# Mutating a nanobody against an SseB domain protein

The target is an SseB N-terminal domain-containing protein from Desulfuromonas, and the sequence used may be a single domain of it. The binder is a nanobody of 115 residues.

Target sequence: MTELDQALADYIEDEQKQGAFYDLVLNTKFYIPVYDEDKENVGKKDIQKDDSIEPVILESEGNHYLMMFENEERLSGWAKEQVSFVVLPGFVIVQMTPEKLYWAMNMGTDYQKQFVPEEISWLKDVVQQNLDEQEGAGEE

Starting nanobody: QVQLVESGGALVQPGGSLRLSCAASGFTHPITIARWYRQAPGKEREWVAGMAIEYGFVSYEDSVKGRFTISRDDARNTVYLQMNSLKPEDTAVYYCNVISRRIYWGQGTQVTVSS

Folding the sequences together gives this model.
Amino acid sequence: MTELDQALADYIEDEQKQGAFYDLVLNTKFYIPVYDEDKENVGKKDIQKDDSIEPVILESEGNHYLMMFENEERLSGWAKEQVSFVVLPGFVIVQMTPEKLYWAMNMGTDYQKQFVPEEISWLKDVVQQNLDEQEGAGEE
Amino acid sequence: QVQLVESGGALVQPGGSLRLSCAASGFTHPITIARWYRQAPGKEREWVAGMAIEYGFVSYEDSVKGRFTISRDDARNTVYLQMNSLKPEDTAVYYCNVISRRIYWGQGTQVTVSS
Repeated sequence: MTELDQALADYIEDEQKQGAFYDLVLNTKFYIPVYDEDKENVGKKDIQKDDSIEPVILESEGNHYLMMFENEERLSGWAKEQVSFVVLPGFVIVQMTPEKLYWAMNMGTDYQKQFVPEEISWLKDVVQQNLDEQEGAGEE
Repeated sequence: QVQLVESGGALVQPGGSLRLSCAASGFTHPITIARWYRQAPGKEREWVAGMAIEYGFVSYEDSVKGRFTISRDDARNTVYLQMNSLKPEDTAVYYCNVISRRIYWGQGTQVTVSS
């Protein structure tokens, strides 16, 4: 059980805990499975000049999901094999998420959560507002 | 002064290609994320493609996957959108969007795909 797992459990039992949960989501580094042409070097992908690394997107019942996991063990447990991945903080992921895309967090664990597009859109607004406040404070 | 200037929008036939450019100037802090949005007449602006630069991570709206490619030229501080196999539904004003210390928008460039 991680700090994020506990925050999710607390939010489920008490709506007033949602701020703590979403704050942790935005500041958590997630393991995201990616397409990898080099089958010989499966694992964490370090970025090289001119790399363009795309996430694996799954389709279920007409919806598309970005898979994200709090650690490599959870990712490998879900995939049933070792797969290539990148590690990104939640605030980057939110800014890189197309409209209508769902998130599927920690699938296959007791702490799984799907995020609907409207929820992700709200998180984008939170990040944008935080950036605007920092800029305003720094202009003085 | 910070500026984002899009260029490359044009009238093209279906199946054609265009390359959009977004030239960034006047930034005092690194651009960490670059994005392309588009807005068709009477529709909401929609996210098309994005790049998390330090991570080499890219993501695409589903309808453009395999046809559009986002890229960057570090030396020119310019972000590109290569658009191939263009369709009439790709007709829109395309906007560059970047994140540095804050979010910046360009003025847009018109892409029209029509016979």

The target's site combines a largely hydrophobic patch (P55, V86, L88, V92 and M96), a loop around I53, and a helix bearing Q128, L131 and E135. All structures and binding effects described here are computed, with none measured. Numbering runs sequentially along each chain, without an antibody scheme. Each step mutates the best design so far and is compared with it.

## Step 1: R101I

The binder's R101, in CDR3, only grazes target L131. With isoleucine there, the design ranks higher, and R101I is carried forward. The new side chain is just as marginal a neighbor of L131, so contacts do not explain the gain.

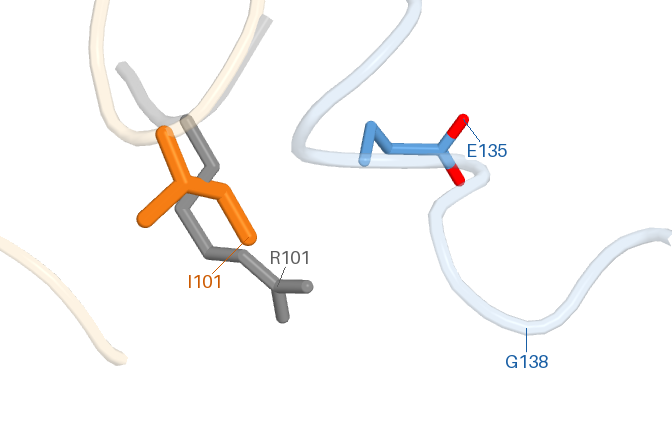
R101I near target E135 and G138, with the old side chain in gray, the new one in orange and target residues in blue. In every panel, a dashed line is a polar contact in that particular model; some don't hold up in repeat predictions, and the text doesn't count them.

## Step 2: I33H+G50L

In CDR1, I33 rests against target V92 and Q95, while G50 in CDR2 brushes target M96. The pair ranks far lower and yields no reliable pose. Histidine may suit a hydrophobic contact poorly, and leucine may crowd the interface, but their effects cannot be separated.

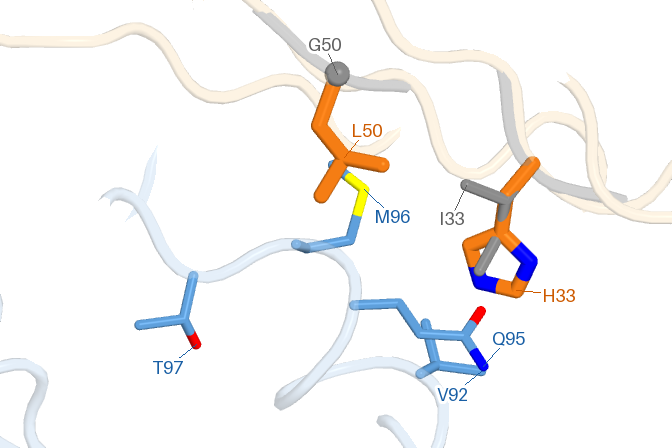
I33H+G50L laid onto the earlier pose, beside target V92, Q95, M96 and T97.

## Step 3: R35S+F57Y

The binder's R35 hydrogen-bonds to the backbone of target Q95, and its F57 lies against target P55, V86, L88 and M96. These mutations are predicted to impair binding severely, leaving the complex uncertain. Serine is probably too short for arginine's bond, and tyrosine brings a hydroxyl into nonpolar surroundings. Either could be responsible.

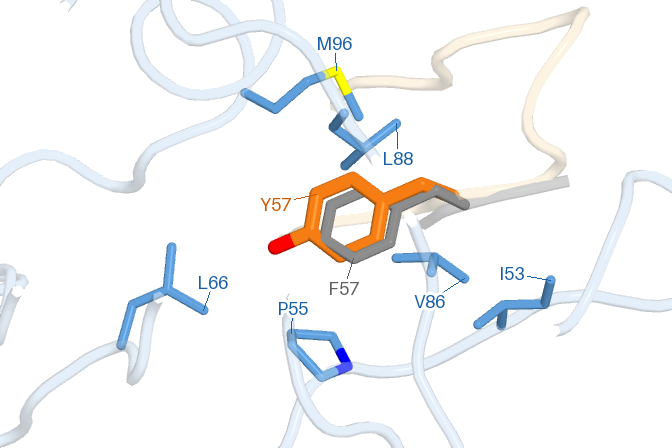
F57Y among target I53, P55, L66, V86, L88 and M96.

## Step 4: G50V

This step changes only G50, the glycine lightly touching target M96. Computed binding goes down sharply, and the nanobody cannot be placed with confidence. Since the leucine-containing variant also fared badly, this position probably has little room for a side chain.

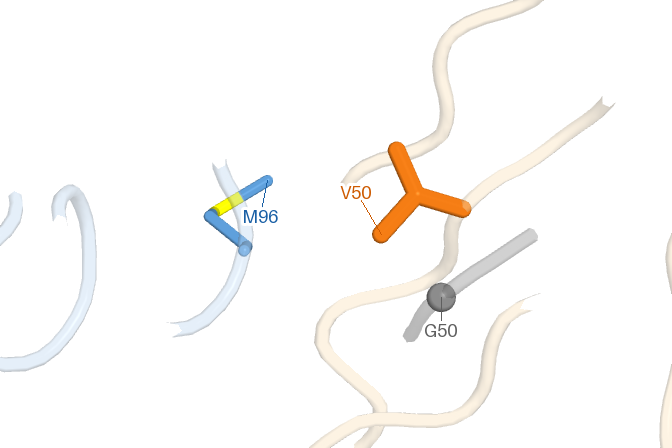
G50V next to target M96.

## Step 5: E54Y+Y55H

The binder's E54 has no consistent partner, whereas its Y55 covers target L88, P89 and V92. The variant ranks much lower, with no dependable binding geometry. A smaller, more polar ring at 55 may cover that surface poorly, although the tyrosine at 54 could also contribute.

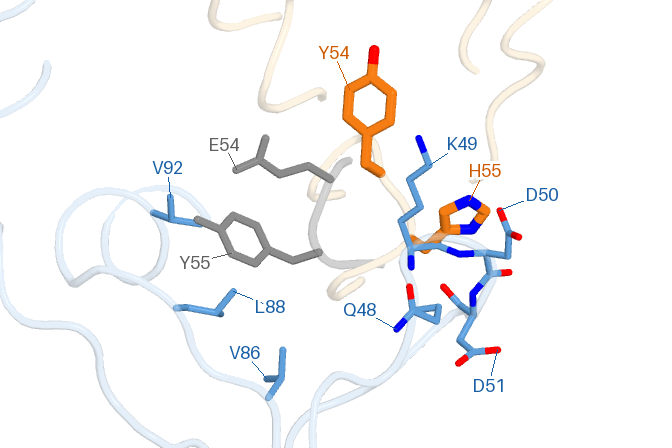
E54Y+Y55H laid onto the earlier pose, near target Q48 to D51, V86, L88 and V92.

## Step 6: S59W

S59 in CDR2 forms a hydrogen bond with the backbone of target M96. With tryptophan, the modelled interaction gets much weaker.

The large ring reaches target P55, I57, L66, M96, T97, P98 and L101, and binder K65 gains a salt bridge to target E54. However, the serine's bond disappears, binder W47 loses target M96 and E99, and binder G56 loses its backbone bond to target I53. The added bulk seems to pry neighboring contacts apart.

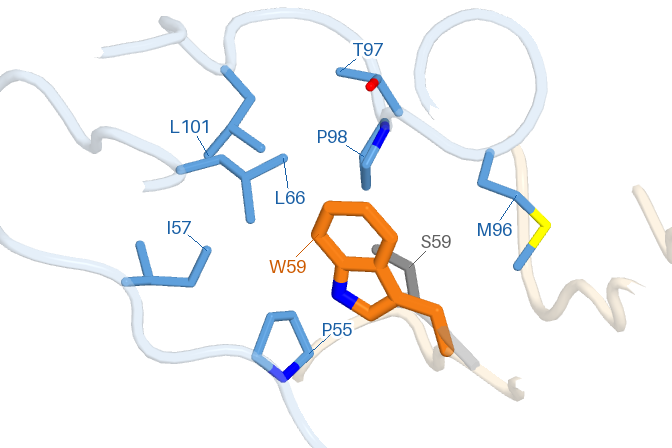
S59W with target P55, I57, L66, M96, T97, P98 and L101.

## Step 7: I33V+I103L

Binder I33 contacts target V92 and Q95, and I103 in CDR3 leans on target Q128 and L131. Replacing both sends computed binding far down. V33 retains only Q95, and L103 only Q128. Each loses its hydrophobic partner, which may explain the drop, though this step cannot divide the cost.

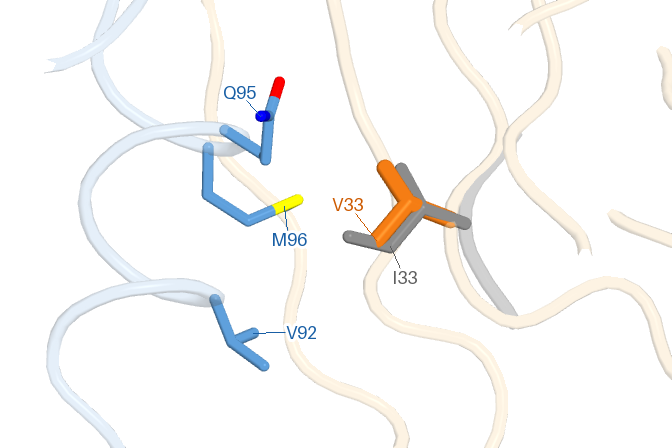
I33V beside target V92, Q95 and M96.

## Step 8: F57M

The ring of binder F57 sits among target P55, V86, L88 and M96. Methionine in its place ranks far lower. It keeps the other partners but misses V86, suggesting that a slim, flexible chain fills this space less well than a flat ring.

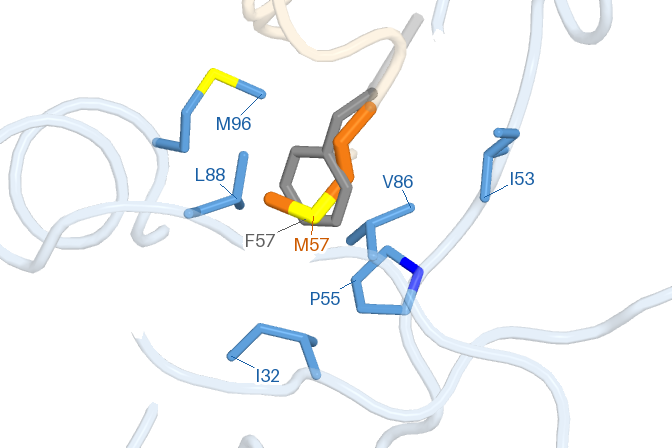
F57M among target I32, I53, P55, V86, L88 and M96.

## Step 9: I103S

Here serine replaces the isoleucine that lies against target Q128 and L131. The modelled interaction gets weaker. S103 hardly reaches either residue, and binder I99 picks up contact with L131, apparently too little to replace the lost nonpolar surface.

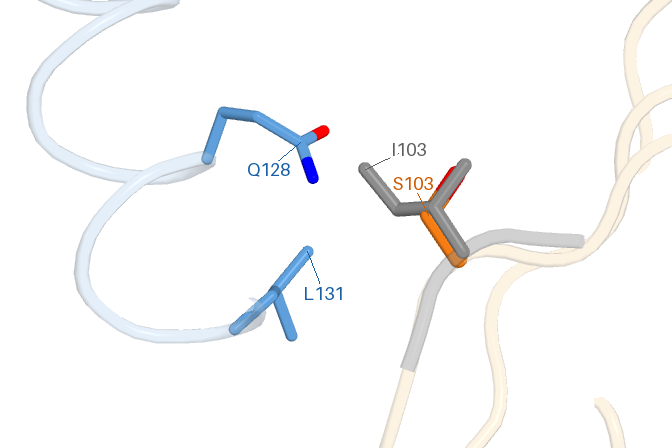
I103S facing target Q128 and L131.

## Step 10: M51Y+Y55M

Binder M51 skims target M96, and Y55 spans target L88, P89 and V92. Together the mutations are predicted to impair binding greatly, and no trustworthy pose emerges. Both variants lacking Y55 fare badly, which hints that its ring matters, but each carries another mutation.

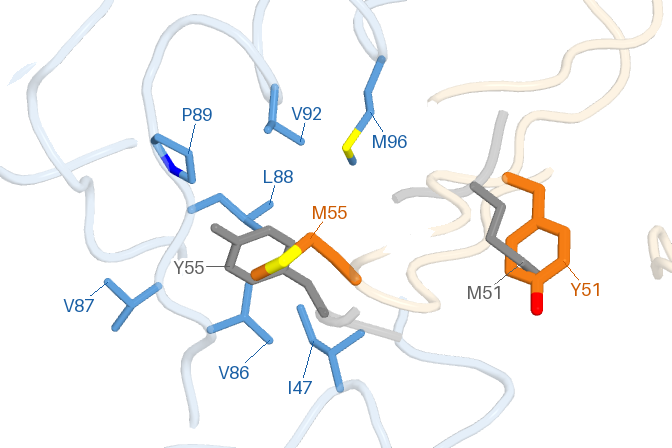
M51Y+Y55M with target I47, V86 to P89, V92 and M96.

## Step 11: I33V

I33, which touches target V92 and Q95, is now shortened on its own. The design ranks far lower. Valine again keeps Q95 and loses V92, so isoleucine's extra carbon probably supplies important reach. This mutation is enough to produce a large drop without I103L.

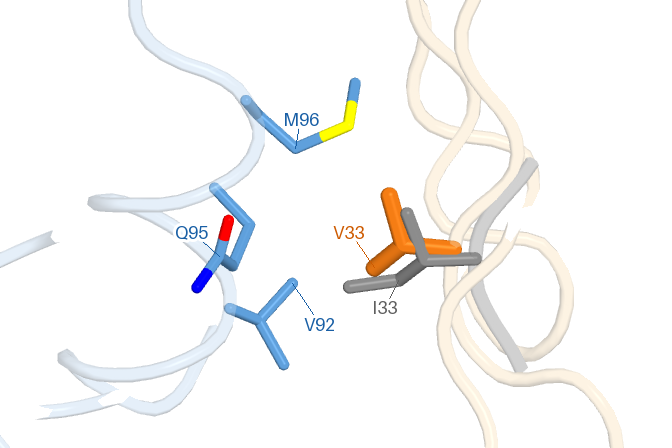
I33V near target V92, Q95 and M96.

## Step 12: R102Y

In CDR3, R102 lies alongside target E135 and forms a salt bridge with it. Computed binding goes down with tyrosine. Y102 touches target Q134 and E135 and hydrogen-bonds to the Q134 backbone, but these contacts apparently do not compensate for the lost charge pair.

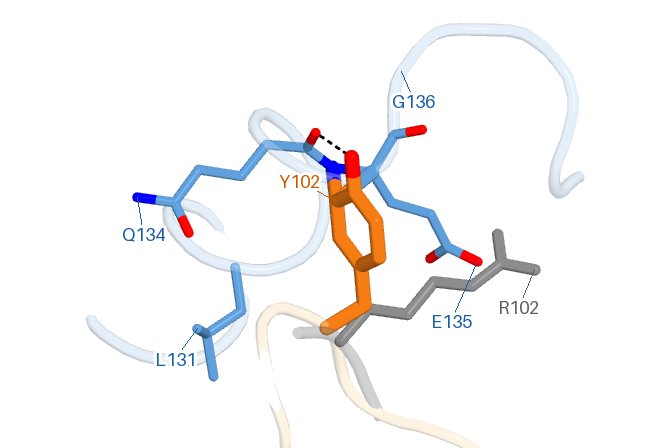
R102Y with target L131, Q134, E135 and G136.

## Step 13: G56H+R102N

Binder G56 makes a backbone-to-backbone hydrogen bond with target I53, and R102 pairs with target E135. The combination is predicted to improve binding, and both mutations are kept.

H56 preserves the backbone bond. N102 hydrogen-bonds to target Q128, D132 and E135 and nestles against L131 and E135. Its compact amide, both donor and acceptor, may suit this polar helix face. The salt bridge is thus dispensable in this combination, but neither mutation can be credited alone.

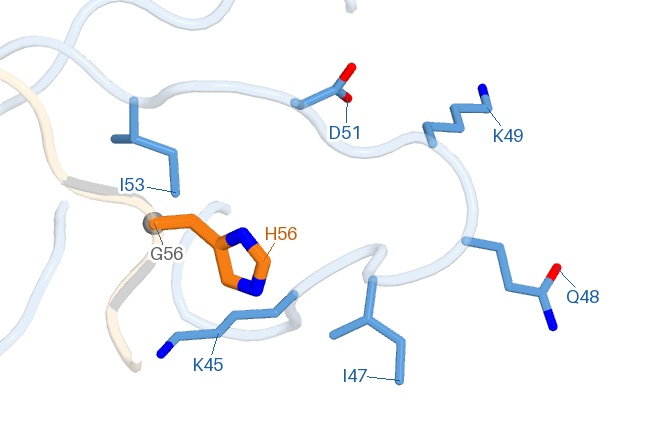
G56H near target K45, I47, Q48, K49, D51 and I53.

## Step 14: I101T

Binder I101 has only glancing contact with target L131 and E135. Threonine leaves computed binding about the same, and isoleucine stays. T101 meets target G138, while binder V2, F27 and T28 engage target E139. These residues lie near the target chain's end, where flexibility may make contacts worth little.

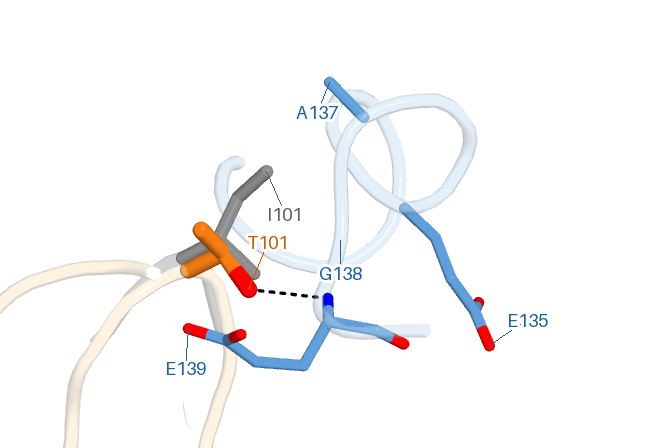
I101T with target E135, A137, G138 and E139.

## Step 15: M51W

M51 in CDR2 makes only light contact with target M96. The tryptophan variant ranks lower. Its contact with M96 is equally faint, so the interface offers no explanation, though the bulk might disturb the nanobody's own loop.

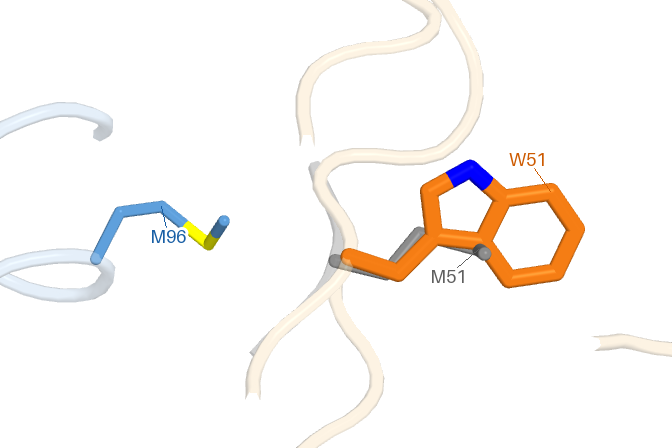
M51W beside target M96.

## Step 16: S59T

Threonine replaces S59, the serine bonded to the backbone of target M96. The modelled interaction gets stronger, and the mutation is retained. T59 keeps that hydrogen bond and adds packing against target P55, M96 and P98. A methyl group probably fills spare room without the disruption seen with tryptophan.

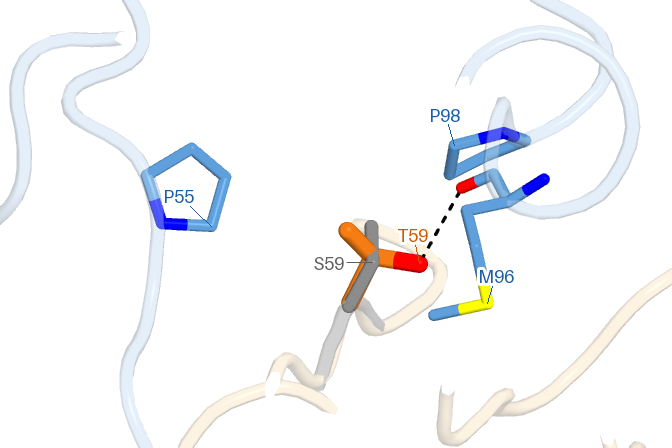
S59T with target P55, M96 and P98.

## The resulting design

The best design overall carries G56H+S59T+R101I+R102N. It ranks far higher than the starting nanobody, and its interface is predicted with confidence. In this model, binder H56 also touches target I47 and K49 and hydrogen-bonds to the K49 backbone, while binder Y104 bonds to target E135.

Final nanobody: QVQLVESGGALVQPGGSLRLSCAASGFTHPITIARWYRQAPGKEREWVAGMAIEYHFVTYEDSVKGRFTISRDDARNTVYLQMNSLKPEDTAVYYCNVISINIYWGQGTQVTVSS

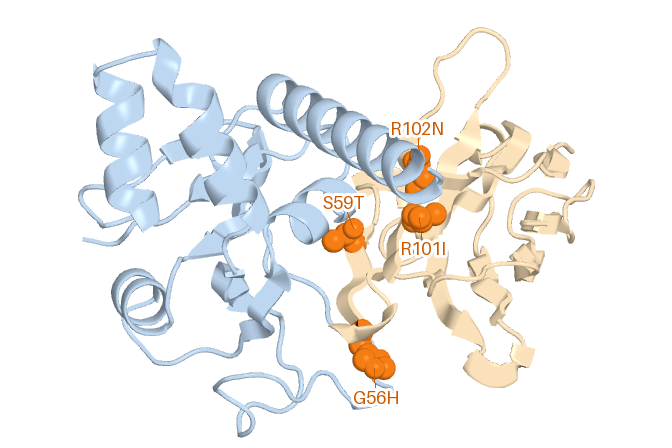
The final complex, with the target in pale blue, the binder in pale orange and the mutated side chains as orange spheres.

## What this target wants from a binder

The predictions favor closely fitted nonpolar side chains on the target's hydrophobic patch: phenylalanine at binder position 57 to reach V86, isoleucine at 33 to reach V92 and, less certainly, tyrosine at 55 over L88 and P89. At 59 they favor threonine, which combines a hydrogen bond with modest packing.

The best model also keeps binder R35 bonded to target Q95, binder W47 against target M96 and P98, and the backbones of binder 56 and 58 bonded to target I53. Along the helix bearing target L131, isoleucine is preferred at binder 103. Asparagine at 102 does well when paired with histidine at 56, and either isoleucine or threonine serves at 101.

The changes to avoid are added bulk at binder 50, tryptophan at 51 or 59, tyrosine at 102, and smaller side chains at 33, 57 or 103. Extra contacts are not predicted to help when they come at the cost of the central packing and backbone hydrogen bonds.